How can an antibody cover a hydrophobic patch while also accommodating the charged side chains around its rim? That was the problem posed by a largely helical site on a bacterial carrier domain-containing protein. The structures and outcomes here were all computed, with no affinity measurement behind them.

Target sequence: MNDLRQKITVQFHETLDATDSKLLVDELKDDTVLLDSGLDSLGFAILVARLEEELEFDPFVEMEDAVYPVTFGDFIAIYERREAQE

Starting antibody Fv: VH: EVQLVESGGGLVKPGGSLRLSCAASGFTISNRFMNWVRQAPGKGLEWVGRISSKLFGSPTDYAAPVKGRFTISRDDSKNTLYLQMNSLKSEDTAVYYCTTGGLSARAFFGFMYWGQGTLVTVSS VL: QSVLTQPPSVSGAPGQRVTISCTGSSSNTKSFLFVYWYQQLPGTAPKLIIYGNNKRPSGVPDRFSASKSGPSASLAITGLQAEDEADYYCQSLDLSRNYESVFGTGTKVTVL

This is the structural model for those sequences.
Amino acid sequence: MNDLRQKITVQFHETLDATDSKLLVDELKDDTVLLDSGLDSLGFAILVARLEEELEFDPFVEMEDAVYPVTFGDFIAIYERREAQE
Amino acid sequence: EVQLVESGGGLVKPGGSLRLSCAASGFTISNRFMNWVRQAPGKGLEWVGRISSKLFGSPTDYAAPVKGRFTISRDDSKNTLYLQMNSLKSEDTAVYYCTTGGLSARAFFGFMYWGQGTLVTVSS
Amino acid sequence: QSVLTQPPSVSGAPGQRVTISCTGSSSNTKSFLFVYWYQQLPGTAPKLIIYGNNKRPSGVPDRFSASKSGPSASLAITGLQAEDEADYYCQSLDLSRNYESVFGTGTKVTVL
């Protein structure tokens, strides 16, 4: 649980760096709205791809028509729910 | 089975316009990254542009040579991708392919399935 | 303009191993996170043979493999067969240029 959250948080910051973007809030919190975080929608897609490479699963394949995550907490919950099912 | 069928290619004079269509079947087009890729006769592959999947807000992105002249759109009710080409130039002459990203995130920005291509010739 | 440089041609006898390099024009390795490889037989649309740096789609033989190290990627074909004679392209996403997709310059593989 904490290990997964840590990996997601690290990858979030690495993706900001890779896209030459900056965090637009003082710190990334569960109630942070993803579209206001500094990571644009394609940066978000890159983050999902980086997480698949690290975690070796992609929860969005199973949720092809799922509701879009609004907050960072919602995003983490998608990964936590998928991991718990294993 | 995934299929992509391009249409709308043909001969057009410089400065003219043309609209390409790509009818998709076997998947929901709004759930994939969709791309146009072109290949001039005897030349290599060149990416033209993309509309991202609905999950990521469907932004469009274009290669520099076509930005401002070409527009990608998607009609989800018809499961069809479009490329509107305006102000056509002789260097736009190519076979135009419709192609889709894969389902897994590591395949989002690849080109998993391809149509047969449609030829656009820009000549006076 | 970003460019992925490939050798114009490589050749090998049946059964041999050939490799194709794909090199970015920048030392900024952040811009080329995922590399994809395509085979194009004459008169046909390209076919994806490697995605996400080193994964093979279903139906692609394991004699095709790929790796990436920084701004450089490599496709290897072992057990070279006549049917492998084709043009090969690498491709990646350029994060520094508005998420543009970029193809390599292309490599013709000839089977001797």

HC and LC mark the antibody's heavy and light chains, and numbering runs sequentially along each chain. Initially, HC F56 and F109 lay against the target's hydrophobic stretch from L42 to V48. At the rim, HC R106 met target E52 and LC Y99 hydrogen-bonded to target D40.

## Step 1: Neighbours in CDR-H3

HC S104L with HC A105D ranked far worse than the starting sequence. HC A105 had nestled against target V48 and A49, its backbone bonding to E52 and D58. The variant could not be placed reliably, but aspartate beside those acids plausibly caused repulsion.

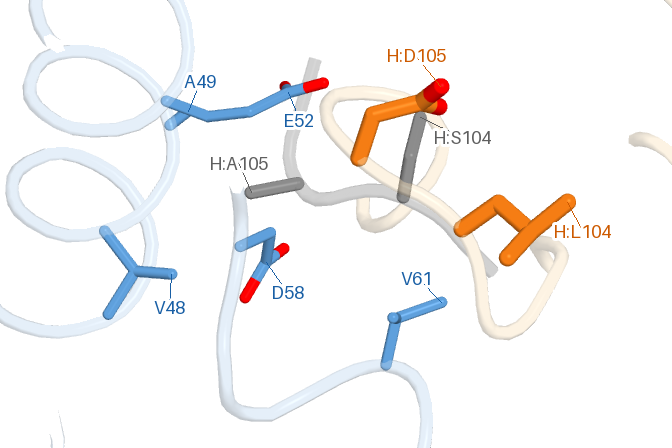
HC A105D and S104L are shown near target V48, E52 and D58, with old side chains gray, new ones orange and target residues blue. The close-ups each come from a single predicted structure, whose polar contacts are dashed; only those that persist from model to model count as bonds in the text.

## Step 2: Removing a methyl

HC A105G was predicted to be tolerated, and the parent sequence stayed unchanged. Glycine kept the backbone bond to target D58 but surrendered alanine's other contacts. A new salt bridge between HC R106 and target E56 may have compensated.

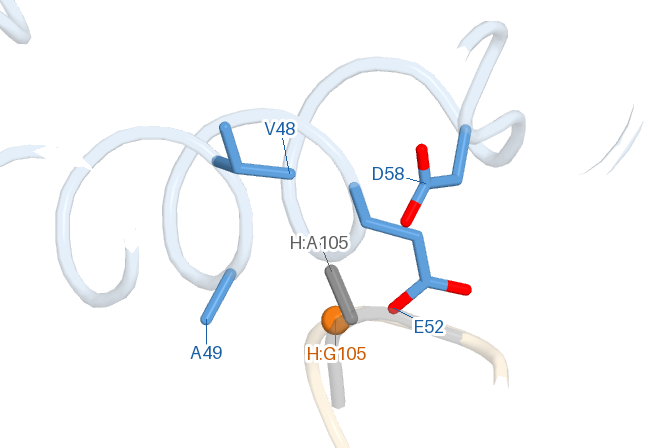
HC A105G appears with target V48, A49, E52 and D58.

## Step 3: Edits across both chains

Combining HC N31R and A105L with LC L33D and N53G gave a far worse ranking. HC L105 touched target V48 but lacked alanine's backbone bonds, suggesting that bulk displaced the loop. LC D33 gained a salt bridge to target R50, while the other edited residues made no lasting contact.

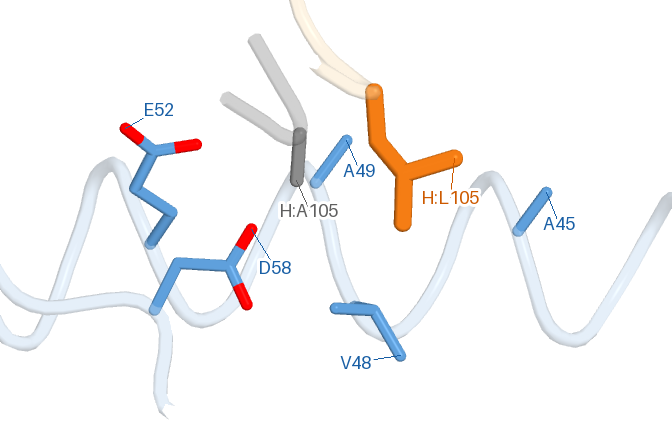
HC A105L is drawn beside target A45, V48, A49, E52 and D58.

## Step 4: Smaller side chains

HC S52A with HC A105G was predicted to be advantageous, and both entered the parent sequence. The glycine again bonded to target D58. Since it had been neutral alone, HC S52A apparently made the difference in this pairing. The contacts did not reveal why: serine and alanine both merely grazed target L42.

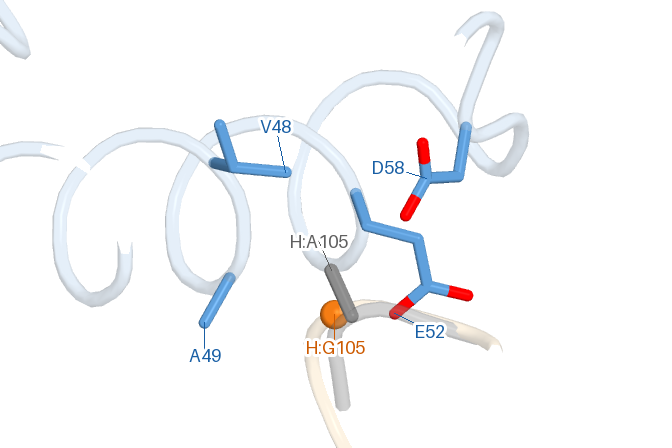
Target V48, A49, E52 and D58 accompany HC A105G.

## Step 5: Aromatics, proline and lysine

HC F56I, P59S and F109M, together with LC K30V, were predicted to be severely damaging. HC I56 touched target S41 and Y68, losing the backbone bond to S41 and the ring's contacts with F44, A45 and V48. HC S59 let go of target L42, and LC V30 could not form a salt bridge with target D17. HC M109 still covered target A45 and I46. No single cause was isolated.

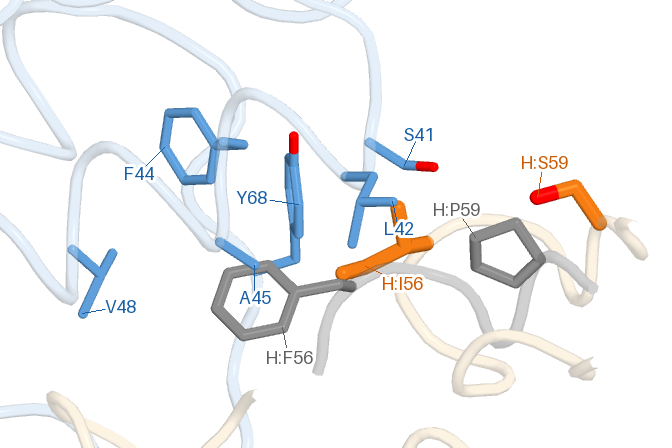
HC F56I and P59S are shown with target S41, L42, F44, A45, V48 and Y68.

## Step 6: Proline in CDR-L1

LC L33P ranked level with the parent sequence and was not retained. The leucine's contact with target R50 disappeared, but neighbouring LC F34 picked up that arginine, perhaps offsetting the loss.

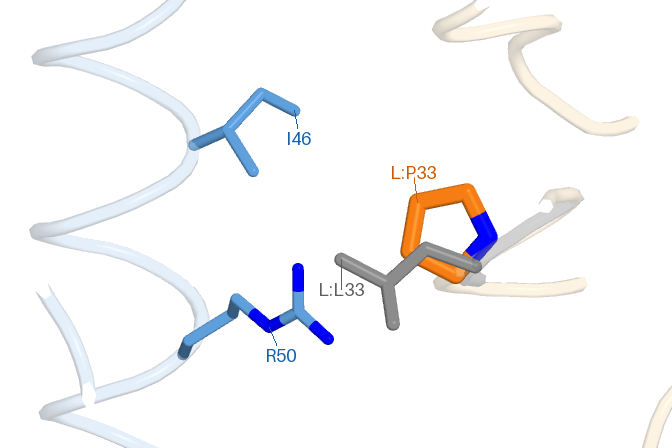
LC L33P appears near target I46 and R50.

## Step 7: Adding a hydroxyl

Predicted to be tolerated, LC F32Y left the parent sequence as it was. Neither ring engaged the target consistently, so the hydroxyl had no evident partner. Elsewhere, LC L93 reached target I46 and LC K30 lost its salt bridge to target D17.

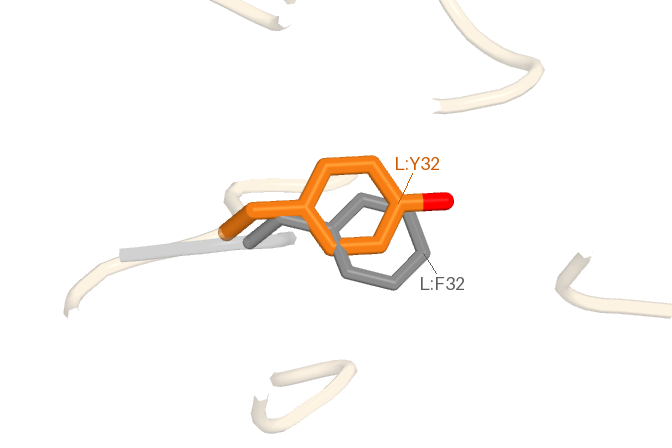
LC F32Y is shown with no target residue close enough to draw.

## Step 8: Trimming a ring

HC F108A ranked better and joined the parent sequence. The ring had rested on target A45 and V48, and alanine replaced neither contact. However, HC S104 gained a hydrogen bond to target D58, HC R106 reached target A49, and LC F34 traded target E53 for R50. Removing bulk may have let CDR-H3 settle against the acidic rim.

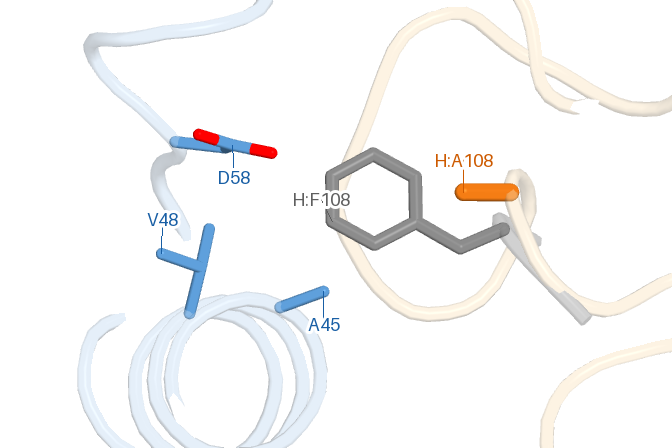
HC F108A is drawn with target A45, V48 and D58.

## Step 9: Across four loops

The ranking worsened with HC F56Q and L103I plus LC K30T and Y99L. HC Q56 held target S41 but abandoned F44, A45 and V48. LC L99 still touched target L42 and I46, yet lost tyrosine's hydrogen bonds to D40 and the G43 backbone. The other edited residues lost their target contacts too, so the cost may have been shared.

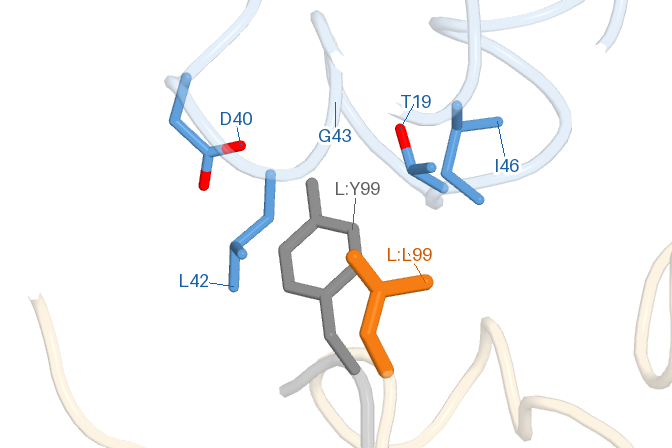
LC Y99L appears with target T19, D40, L42, G43 and I46.

## Step 10: Revisiting proline

On the updated parent sequence, LC L33P was again predicted to be tolerated, without being adopted. Proline only brushed target R50, suggesting that leucine's fuller contact contributed little.

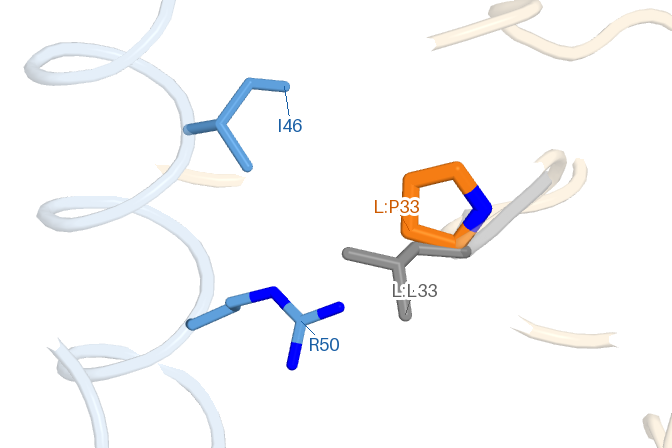
Target I46 and R50 are drawn beside LC L33P.

## Step 11: Reversing a charge

HC P59Q with HC R106E was predicted to be damaging. The glutamine preserved contact with target L42. The glutamate kept the backbone bond to target E52, but replaced arginine's salt bridge with negative charge beside E52 and E53. Repulsion was therefore the likelier explanation.

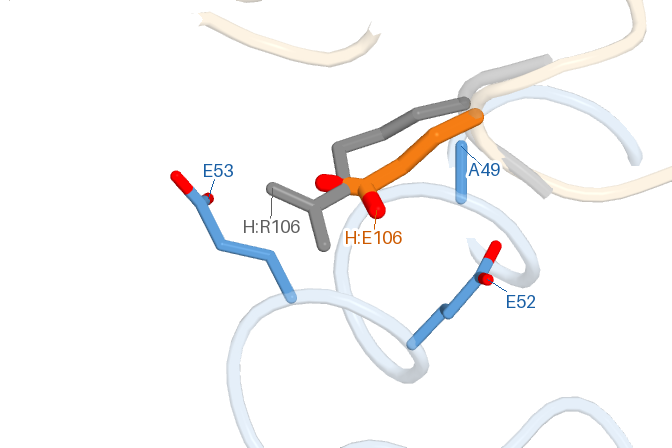
HC R106E is shown with target A49, E52 and E53.

## Step 12: Methionine and proline

Together, HC F56M and G105P ranked far worse. Methionine lay against target S41 and L42, away from the surface the ring had covered. Proline, which has no backbone NH to donate, touched target V48 and A49 but lost the bond to D58. HC S104 lost its bond there too. Either edit could have driven the decline.

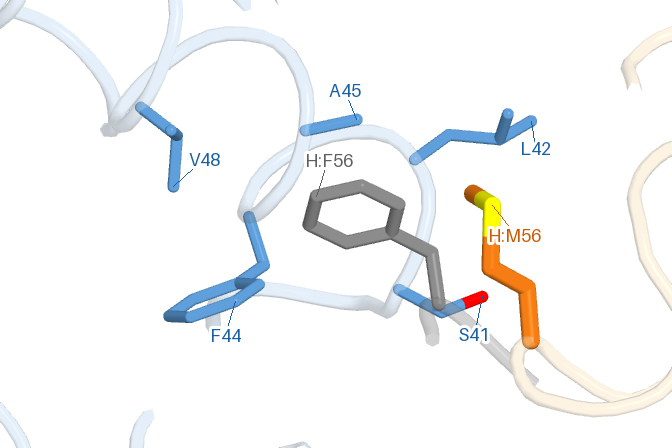
HC F56M appears among target S41, L42, F44, A45 and V48.

## Step 13: Glycine in CDR-L3

LC R97G made little difference to the ranking and was not carried forward. Neither residue held on to the target. Nearby LC Y99 lost its bond to the target G43 backbone, suggesting that this bond was dispensable.

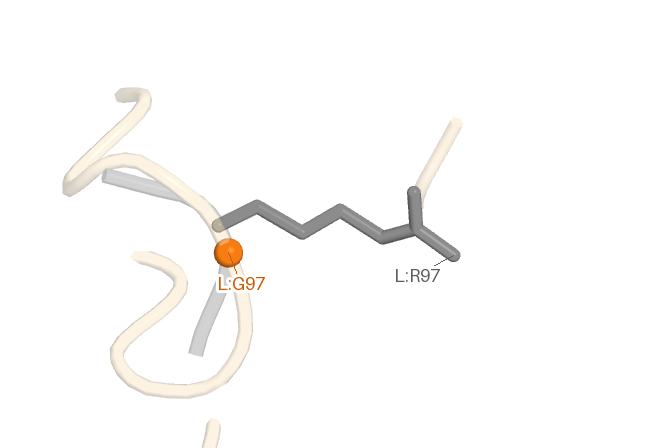
LC R97G is drawn without target residues, as none lay close enough.

## Step 14: CDR-L1 and CDR-H3

HC M112D with LC K30N, F32Y and L33P was predicted to be advantageous, and all four entered the parent sequence. LC Y32 now lay against target I46 and A49, LC P33 met target R50 and E53, and the LC S31 backbone bonded to target R50. LC N30 gave up the salt bridge to target D17, while HC D112 made no consistent contact.

LC F32Y and L33P had each been neutral alone. The combination may have reshaped CDR-L1 to fit the helix, though no individual edit could be credited.

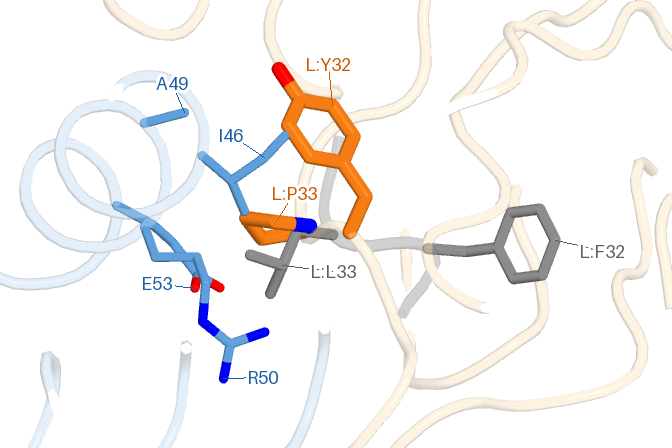
LC L33P and F32Y are shown near target I46, A49, R50 and E53, with the old binder laid onto the new pose.

## Step 15: Larger side chains

HC L55Y, S104M, G105V and F109W were jointly predicted to be severely damaging. Previously, HC L55 had touched target F60, A66 and V67, HC F109 had covered target L42, A45 and I46, and both small residues had bonded to target D58. Crowding was plausible, but no dependable structure emerged to confirm it.

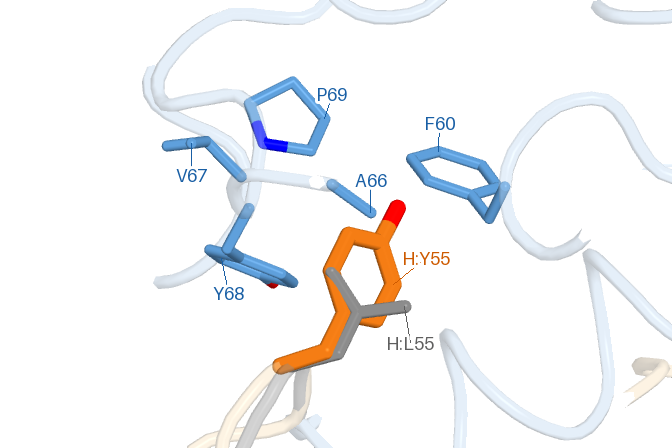
HC L55Y appears near target F60, A66, V67 and Y68, with the variant laid onto the earlier design's pose.

## Step 16: Redistributing bulk

HC F33W paired with HC F109L ranked far worse. Tryptophan made fuller contact with target S41, L42 and A45, but leucine kept only A45, losing L42 and I46. HC L55 also slipped off target F60 and V67, suggesting that the exchange disturbed the wider fit.

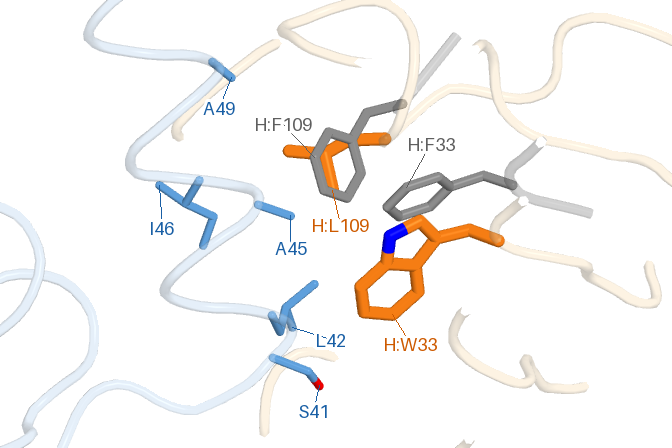
HC F109L and F33W are drawn with target S41, L42, A45, I46 and A49.

## What the predictions favored

The best design came from step 14 and ranked far better than the start. It carried HC S52A, A105G, F108A and M112D, with LC K30N, F32Y and L33P.

Final sequence: VH: EVQLVESGGGLVKPGGSLRLSCAASGFTISNRFMNWVRQAPGKGLEWVGRIASKLFGSPTDYAAPVKGRFTISRDDSKNTLYLQMNSLKSEDTAVYYCTTGGLSGRAAFGFDYWGQGTLVTVSS VL: QSVLTQPPSVSGAPGQRVTISCTGSSSNTNSYPFVYWYQQLPGTAPKLIIYGNNKRPSGVPDRFSASKSGPSASLAITGLQAEDEADYYCQSLDLSRNYESVFGTGTKVTVL

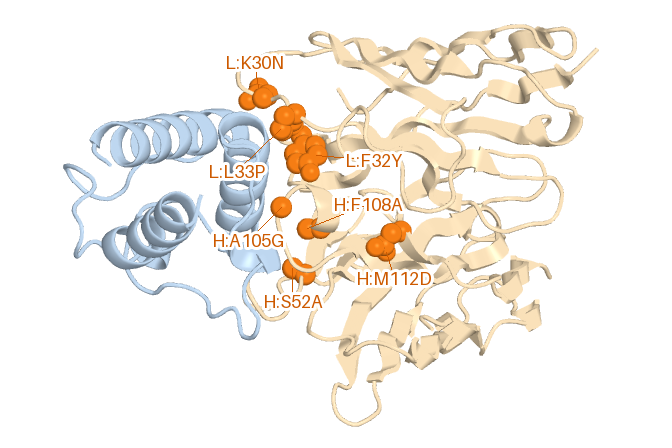
The final complex shows the target in pale blue and the binder in pale orange, with side chains that differ from the start as orange spheres.

Over the hydrophobic centre, the predictions favored aromatic rings: HC F56 on target F44, A45 and V48, HC F109 on target L42, A45 and I46, and LC Y99 combining packing with a hydrogen bond to target D40. HC L55 supplied an aliphatic contact with target F60.

At the rim, they favored small residues at HC 104 and 105 bonding to target D58, alanine at HC 108, and positive HC R106 facing target E52. LC Y32 and P33 were favored along target I46 to E53 as part of a combined change.

The things to avoid, inferred from steps with several edits, were acidic residues facing target E52 and D58, anything larger than alanine at HC 105, and replacement of the rings at HC 56, HC 109 and LC 99.